User: The target is a DNA-binding helix-turn-helix protein from Veillonella sp. CAG:933, possibly just one domain of it: MDIRKYTSTKIKEYRKQRGLTQKELGDLVGVKHNTISGYENGTNEPEQDILFKIASALHISINELFPETKISFLIMALIFQNV

The starting binder is a nanobody, numbered sequentially rather than by an antibody scheme: QVKLQQSGGGLVQPGGSLRLSCAASESISGPYYMGWYRQAPGNQRELVATILSDGLIIYADSVKGRFTISRDNAKNTVYLQMNNLEPGDTAVYYCNLKVIIYNSPALDYWGQGTQVTVSS

Modelled complex:
């Protein structure tokens, strides 16, 4: 499974469910609307801090943006990046 | 159905101040966004400021430092204090409430709109 494609699809899904345009989500997160477009079509990958801002802005857990089978791996990778 | 009653607005000279109010007809349970959009003639409606139910506040870049959004939960009311107004702030301002429903599209409510005019 392509994690970037999964994350892109979920960002778009939750944004639409919240009734937000790409520009509005960008304003909530502090990025331009074309940046949100890139996240949603998979041409641009959000950095860790942007992913947390997106989750906060959409009122979701960050875990909703990743496939369940990758959540433990992602947590381990984040931990090791700071050591 | 929630109704949003707006007040405030009007005509002001550049550098002036105005305060907008928006009262919801009932208290809102659960997650929401509540705030202000604006629309000038010939333009799309744009976000100005919003408060999330957890207290996070977001401003459009063009109004940061000049506008302040606040909330009075007891009155189900949000306020937009607009200082140092510029001609580019001229628009109809709409209160907006988006109520988040788990696994469903958000409920989206709009106020009637109020004109803000900044004449130079």
């Amino acid at each position: 499974m392509d994690i970037r494609k999964y994350t892109s699809t979920k960002i778009k899904e939750y944004r639409k469910q919240r009734g937000l345009t790409q520009k509005e989500l960008g304003d909530l997160v502090g990025v331009k609307h074309n940046t949100i477009s890139g996240y949603e079509n998979g041409t641009n990958e959000p950095e860790q801090d942007i992913l947390f801002k997106i989750a906060s802005a959409l009122h979701i857990s960050i875990n909703e943006l990743f496939p369940e089978t990758k959540i433990s791996f992602l947590i381990m990778a984040l931990i090791f990046q700071n050591v | 159905q929630v109704k949003l009653q707006q007040s405030g607005g009007g005509l002001v000279q550049p550098g002036g101040s105005l305060r907008l109010s928006c009262a919801a007809s009932e208290s809102i349970s659960g997650p929401y966004y509540m705030g202000w959009y604006r629309q000038a003639p010939g333009n799309q409606r744009e976000l100005v400021a919003t408060i999330l139910s957890d207290g996070l506040i977001i401003y459009a870049d063009s109004v940061k430092g000049r506008f302040t959004i606040s909330r009075d939960n007891a009155k189900n009311t949000v306020y937009l204090q607009m200082n140092n107004l510029e001609p580019g702030d001229t628009a109809v301002y709409y209160c907006n409430l988006k109520v988040i429903i788990y696994n469903s599209p958000a409920l989206d409510y709009w106020g009637q709109g109020t004109q803000v005019t900044v004449s130079s």

Where do they meet?

Expert: All structures and outcomes here are computed, so any effect on binding is a prediction rather than a measurement.

The binder's Tyr33, in CDR1, lies against the target's Arg18, Leu20, Ala57 and His59 and hydrogen-bonds to the Ala57 backbone. Framework Tyr37 hydrogen-bonds to target Glu24, and Ile58 in CDR2 meets target Leu28. CDR3 follows the target's Gln17 to Leu20, where a helix runs into a loop, with a backbone-to-backbone hydrogen bond from binder Ala106 to Gln17.

User: Each trial edits the incumbent, the best design so far. What happens with P31A, D54V, K98P and S104E?

Expert: The variant ranks lower, and its placement on the target is uncertain. Before, binder Pro31 rests on target His59, Asp54 grazes target Ser56, and Lys98 and Ser104 hydrogen-bond to target Gly19 and Gln17. Proline cannot reproduce lysine's side-chain bond and may distort CDR3, but no edit is isolated.

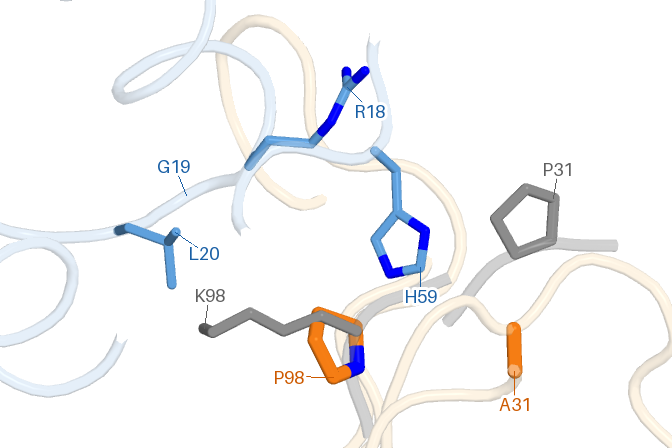
K98P and P31A on the earlier pose, with old side chains gray, new ones orange, and target Arg18, Gly19, Leu20 and His59 blue. Each close-up shows one of several predicted models, with close polar atoms joined by dashes; only those that persist from model to model count as bonds in the text.

User: What about P31G and L52T?

Expert: This pair ranks higher and becomes the incumbent. Gly31 only brushes target His59. In CDR2, Leu52's contact with target Ala57 and His59 gives way to Thr52's light touch on Leu28 and His59, and binder Lys98 loses its bond to Gly19. Thinner contacts don't explain the gain.

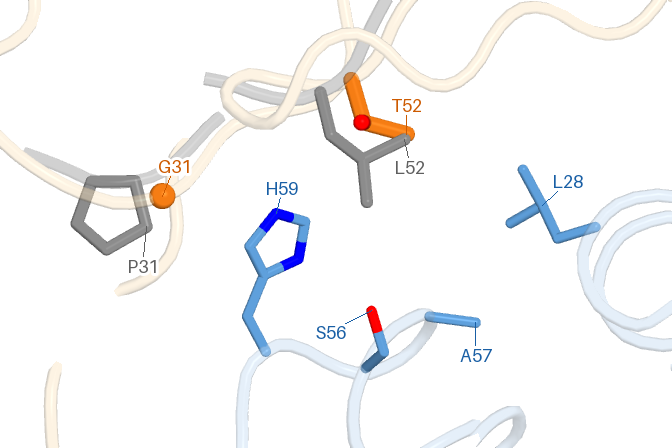
L52T and P31G near target Leu28, Ser56, Ala57 and His59.

User: And G31S, I100V, I101L and S104Q?

Expert: They rank higher, and all are carried forward. Ser31 restores close contact with target His59. In CDR3, Val100 keeps target Arg18 but leaves His59, Leu101 newly grazes Arg18, and Gln104 skims Gln17 without the earlier backbone bond. Serine may fill space that glycine leaves empty, though the credit is shared.

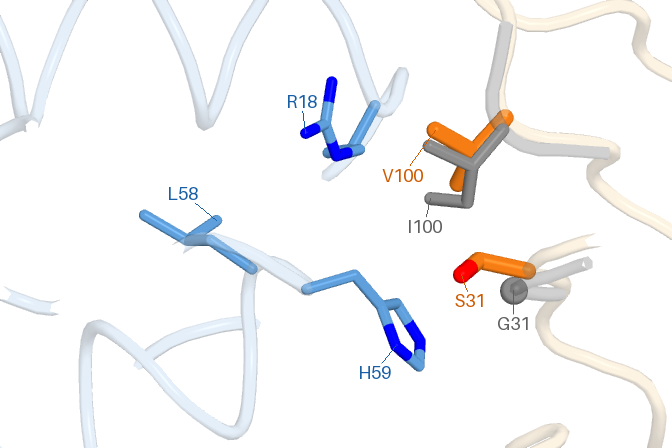
I100V and G31S beside target Arg18, Leu58 and His59.

User: How do Y32D and Y33E fare?

Expert: They rank far lower, with no reliable docking. The incumbent's Tyr32 only grazes target His59, but Tyr33 spans Arg18, Leu20, Leu28, Ala57 and His59. A carboxylate probably suits that largely nonpolar surface poorly.

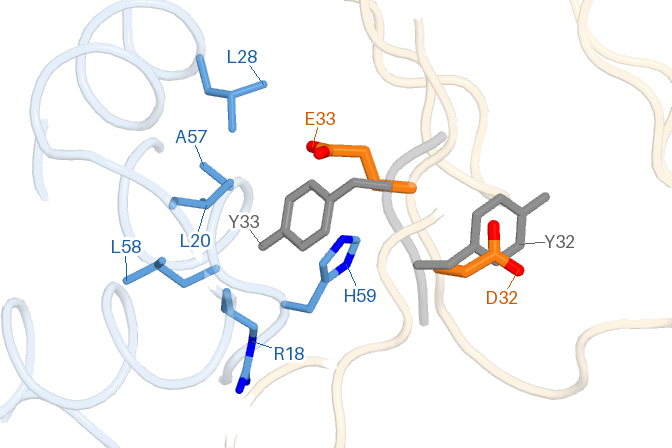
Y33E and Y32D on the earlier pose, by target Arg18, Leu20, Leu28, Ala57 and His59.

User: What do S31A and Y33M do?

Expert: The design ranks far lower and has no settled position. Ala31 removes a hydroxyl beside target His59. Methionine is nonpolar, but lacks Tyr33's flat ring and cannot replace its hydrogen bond to target Ala57, so hydrophobicity alone may be insufficient.

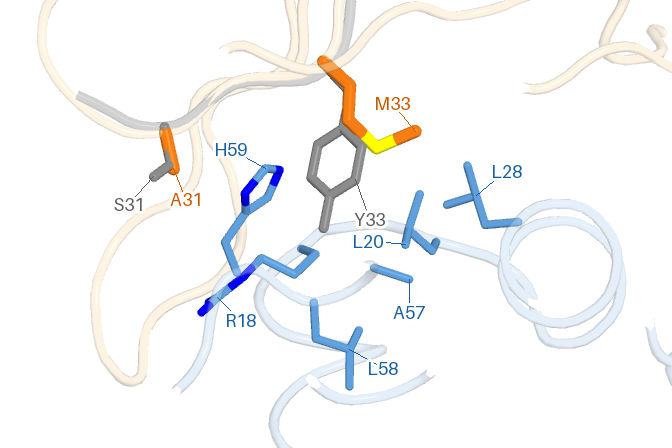
Y33M and S31A on the earlier pose, near target Arg18, Leu20, Ala57 and His59.

User: Next come S31Y, L56S, I58Y and V100I.

Expert: That combination ranks far lower. Tyr31 and Ile100 keep target His59 and Arg18 respectively. Binder Ser56 loses a faint contact with target Leu28, while Tyr58 holds Leu28 but gives up Asp27. Although binder Gln104 gains a backbone bond to Gln17, Tyr33 loses Arg18 and His59, perhaps displaced by the added bulk.

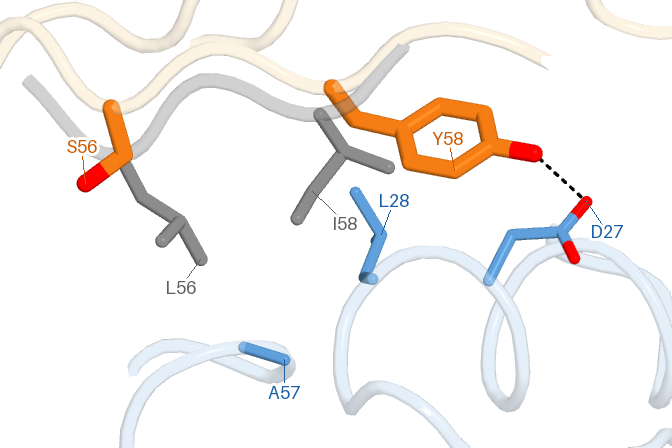
I58Y and L56S with target Asp27, Leu28 and Ala57.

User: What about T52S, I57K, I58Y and V100I?

Expert: These rank far lower, without a trustworthy placement. In the incumbent, Thr52 meets target His59, Ile58 meets Asp27 and Leu28, Val100 meets Arg18, and Ile57 has no lasting contact. I58Y and V100I recur from the previous trial. The starting design accommodates Ile100, so I58Y is the likelier suspect, though unproven.

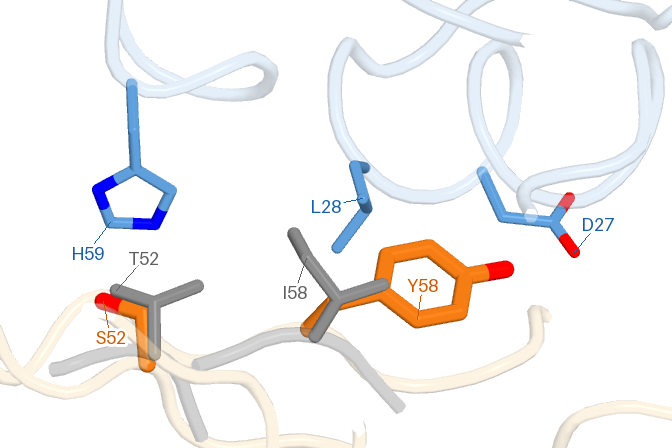
I58Y and T52S near target Asp27, Leu28 and His59.

User: And D54M, L56Y, L101P and N103S?

Expert: The result ranks lower, and the binder shifts. Met54 forfeits Asp54's hydrogen bond to target His59, and Tyr56 leaves target Leu28. Pro101 grazes Arg18 and His59, while position 103 trades a light touch on Gln17 for Arg18. Framework Tyr37 and Leu47 gain target Asp27, which apparently cannot offset Tyr33 losing Arg18, Leu20 and His59.

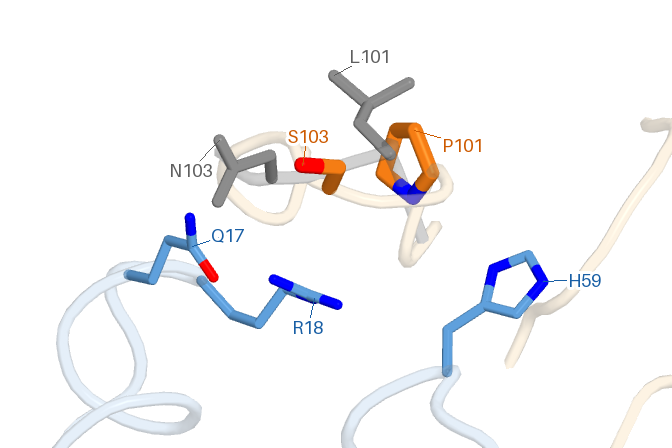
L101P and N103S by target Gln17, Arg18 and His59, with the old binder laid onto the new pose.

User: What does Y32M do alone?

Expert: It ranks lower. Either side chain only skims target His59. Elsewhere, binder Leu56 gains target Ala57 and Lys98 loses Gly19. The ring may help shape CDR1, but the contacts give no clear explanation.

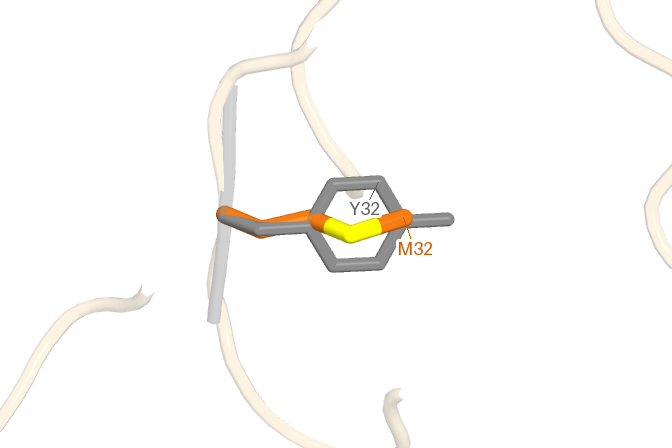
Y32M, with no target residue close enough to draw.

User: And Q104N?

Expert: It ranks about level, so the incumbent keeps Gln104. Both amides only brush target Gln17, which suggests their length matters little.

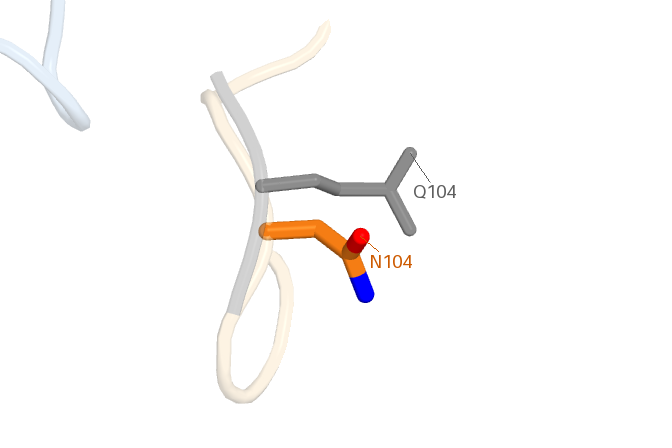
Q104N, with no target residue near enough to show.

User: How about I58L and A106T?

Expert: Together they rank lower. Binder Leu58 adds target Glu24 to Asp27 and Leu28, and Thr106 preserves the Gln17 backbone bond and Arg18 contact. Binder Leu56 gains Ala57, and Asp61 forms a salt bridge with target Lys23 but nears the like-charged Asp27. Meanwhile Tyr33 loses Leu28, Lys98 loses Gly19, and Tyr37's bond to Glu24 breaks. Those losses may outweigh the additions.

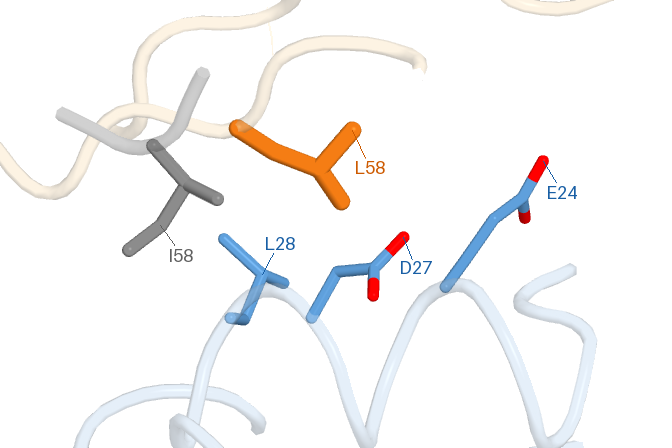
I58L beside target Glu24, Asp27 and Leu28.

User: What follows from Y32R, Y33Q, T52Q and V100G?

Expert: The variant ranks far lower, with no dependable arrangement. All the replaced residues touch target His59 or Arg18. Glutamine can hydrogen-bond but lacks Tyr33's broad face, glycine removes the side chain against Arg18, and Arg32 and Gln52 put long polar chains near His59. Any of these could contribute.

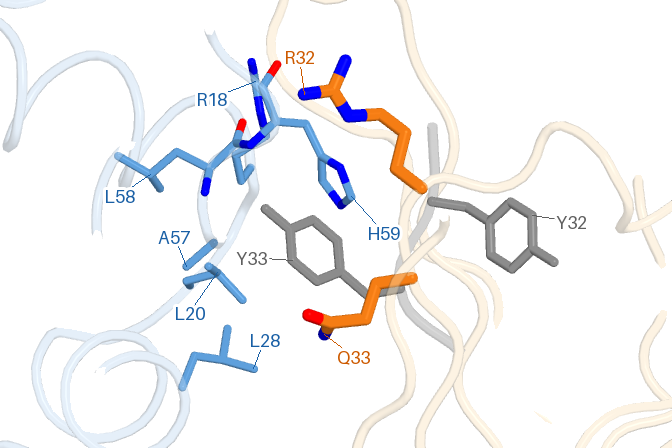
Y33Q and Y32R on the earlier pose, near target Arg18, Leu20, Ala57 and His59.

User: What about L56V?

Expert: It ranks higher and is the new incumbent. This CDR2 position grazes target Leu28 before and after, so the contacts don't account for the gain. The compact, beta-branched valine might steady the loop.

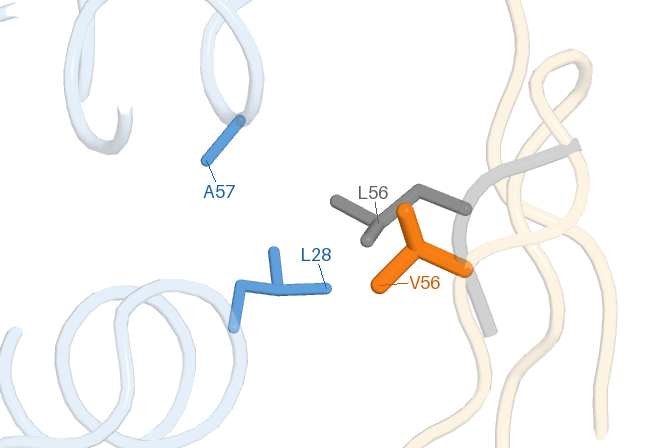
L56V near target Leu28 and Ala57.

User: And S31Y with Y33R?

Expert: That pair ranks far lower and docks uncertainly. Tyr31 adds bulk where serine meets target His59. Arg33 puts a flexible, positive side chain where the ring lies against target Leu20, Leu28 and the also positive Arg18, a plausible mismatch.

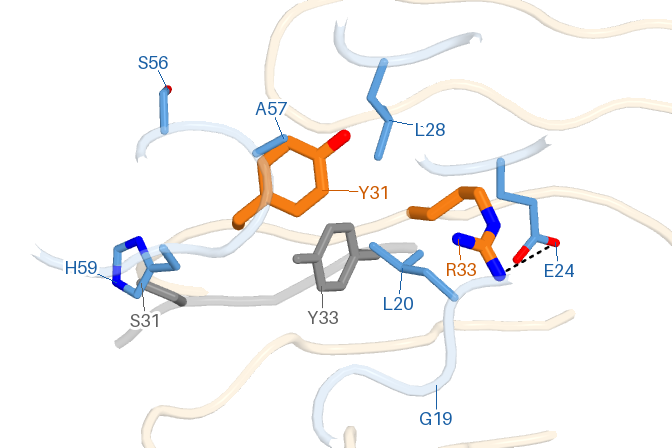
Y33R and S31Y near target Leu20, Glu24, Leu28, Ala57 and His59.

User: How do Y33V and V100E fare?

Expert: They rank far lower, leaving the placement unresolved. Valine is probably too short to cover Tyr33's patch and cannot replace its hydrogen bond. Glu100 replaces a nonpolar contact with target Arg18 and His59, and any attraction to Arg18 fails to rescue the pair.

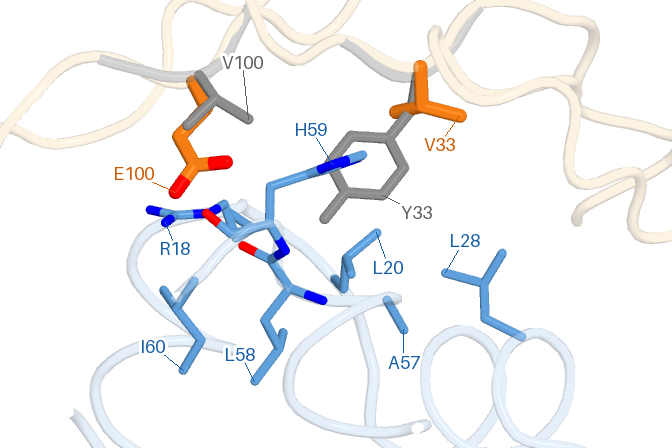
Y33V and V100E on the earlier pose, by target Arg18, Leu20, Leu28 and His59.

User: What about Y32F, Y33N, D54Q and N103G?

Expert: This set ranks far lower, with no credible docking. The incumbent's Tyr32, Asp54 and Asn103 only graze target His59, Ser56 or Gln17. Exchanging the broadly engaged Tyr33 for a small amide is therefore the likeliest cause.

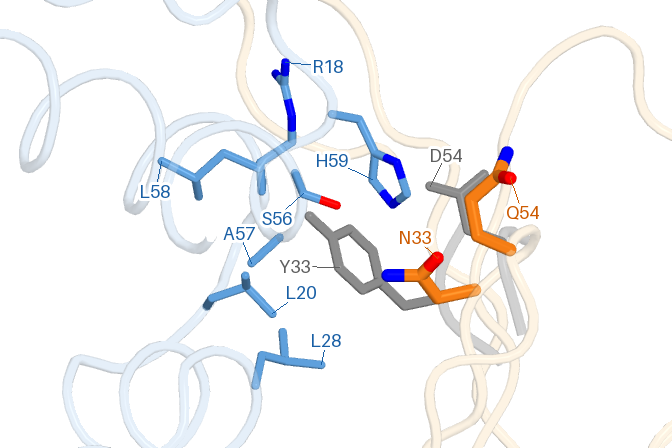
Y33N and D54Q on the earlier pose, near target Arg18, Leu20, Ser56, Ala57 and His59.

User: Which design is best overall?

Expert: The incumbent after L56V ranks far higher than the start, with moderate confidence in its predicted interface. It carries P31S, L52T, L56V, I100V, I101L and S104Q: QVKLQQSGGGLVQPGGSLRLSCAASESISGSYYMGWYRQAPGNQRELVATITSDGVIIYADSVKGRFTISRDNAKNTVYLQMNNLEPGDTAVYYCNLKVVLYNQPALDYWGQGTQVTVSS

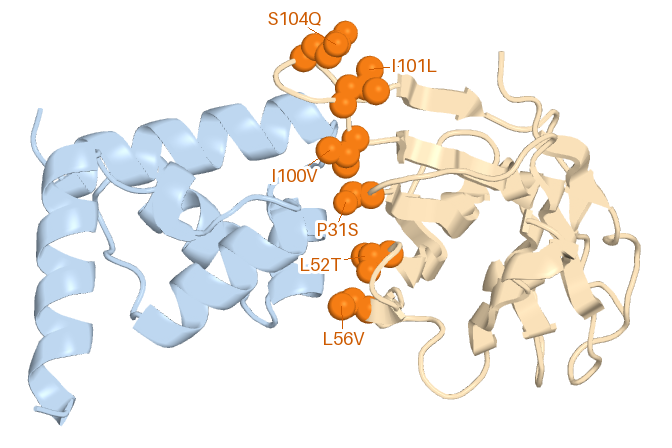
The final complex, target pale blue and binder pale orange, with side chains that differ from the start as orange spheres.

User: What does this target want from a binder?

Expert: The predictions favor tyrosine at binder position 33, covering the target's Arg18, Leu20, Leu28 and His59 and hydrogen-bonding to the Ala57 backbone. Every variant replacing it ranks far lower, although each carries other edits and none tries another aromatic.

Around it, they favor compact side chains: Ser31 and Val100 against target His59, Val100 also against Arg18, and Ile58 against Asp27 and Leu28. Thr52 and Val56 suit the periphery, and tyrosine beats methionine at 32. The binder's Tyr37 supplies a hydroxyl for target Glu24, with Leu47 alongside. Lys98 lies along target Gly19 and Leu20, and Ala106 pairs its backbone with Gln17. Either amide serves at 104.

The predictions argue against replacing or displacing Tyr33 and, more tentatively, against bulky rings at binder positions 31, 56 and 58 or prolines at 98 and 101. New peripheral contacts do not appear to repay a loosened center.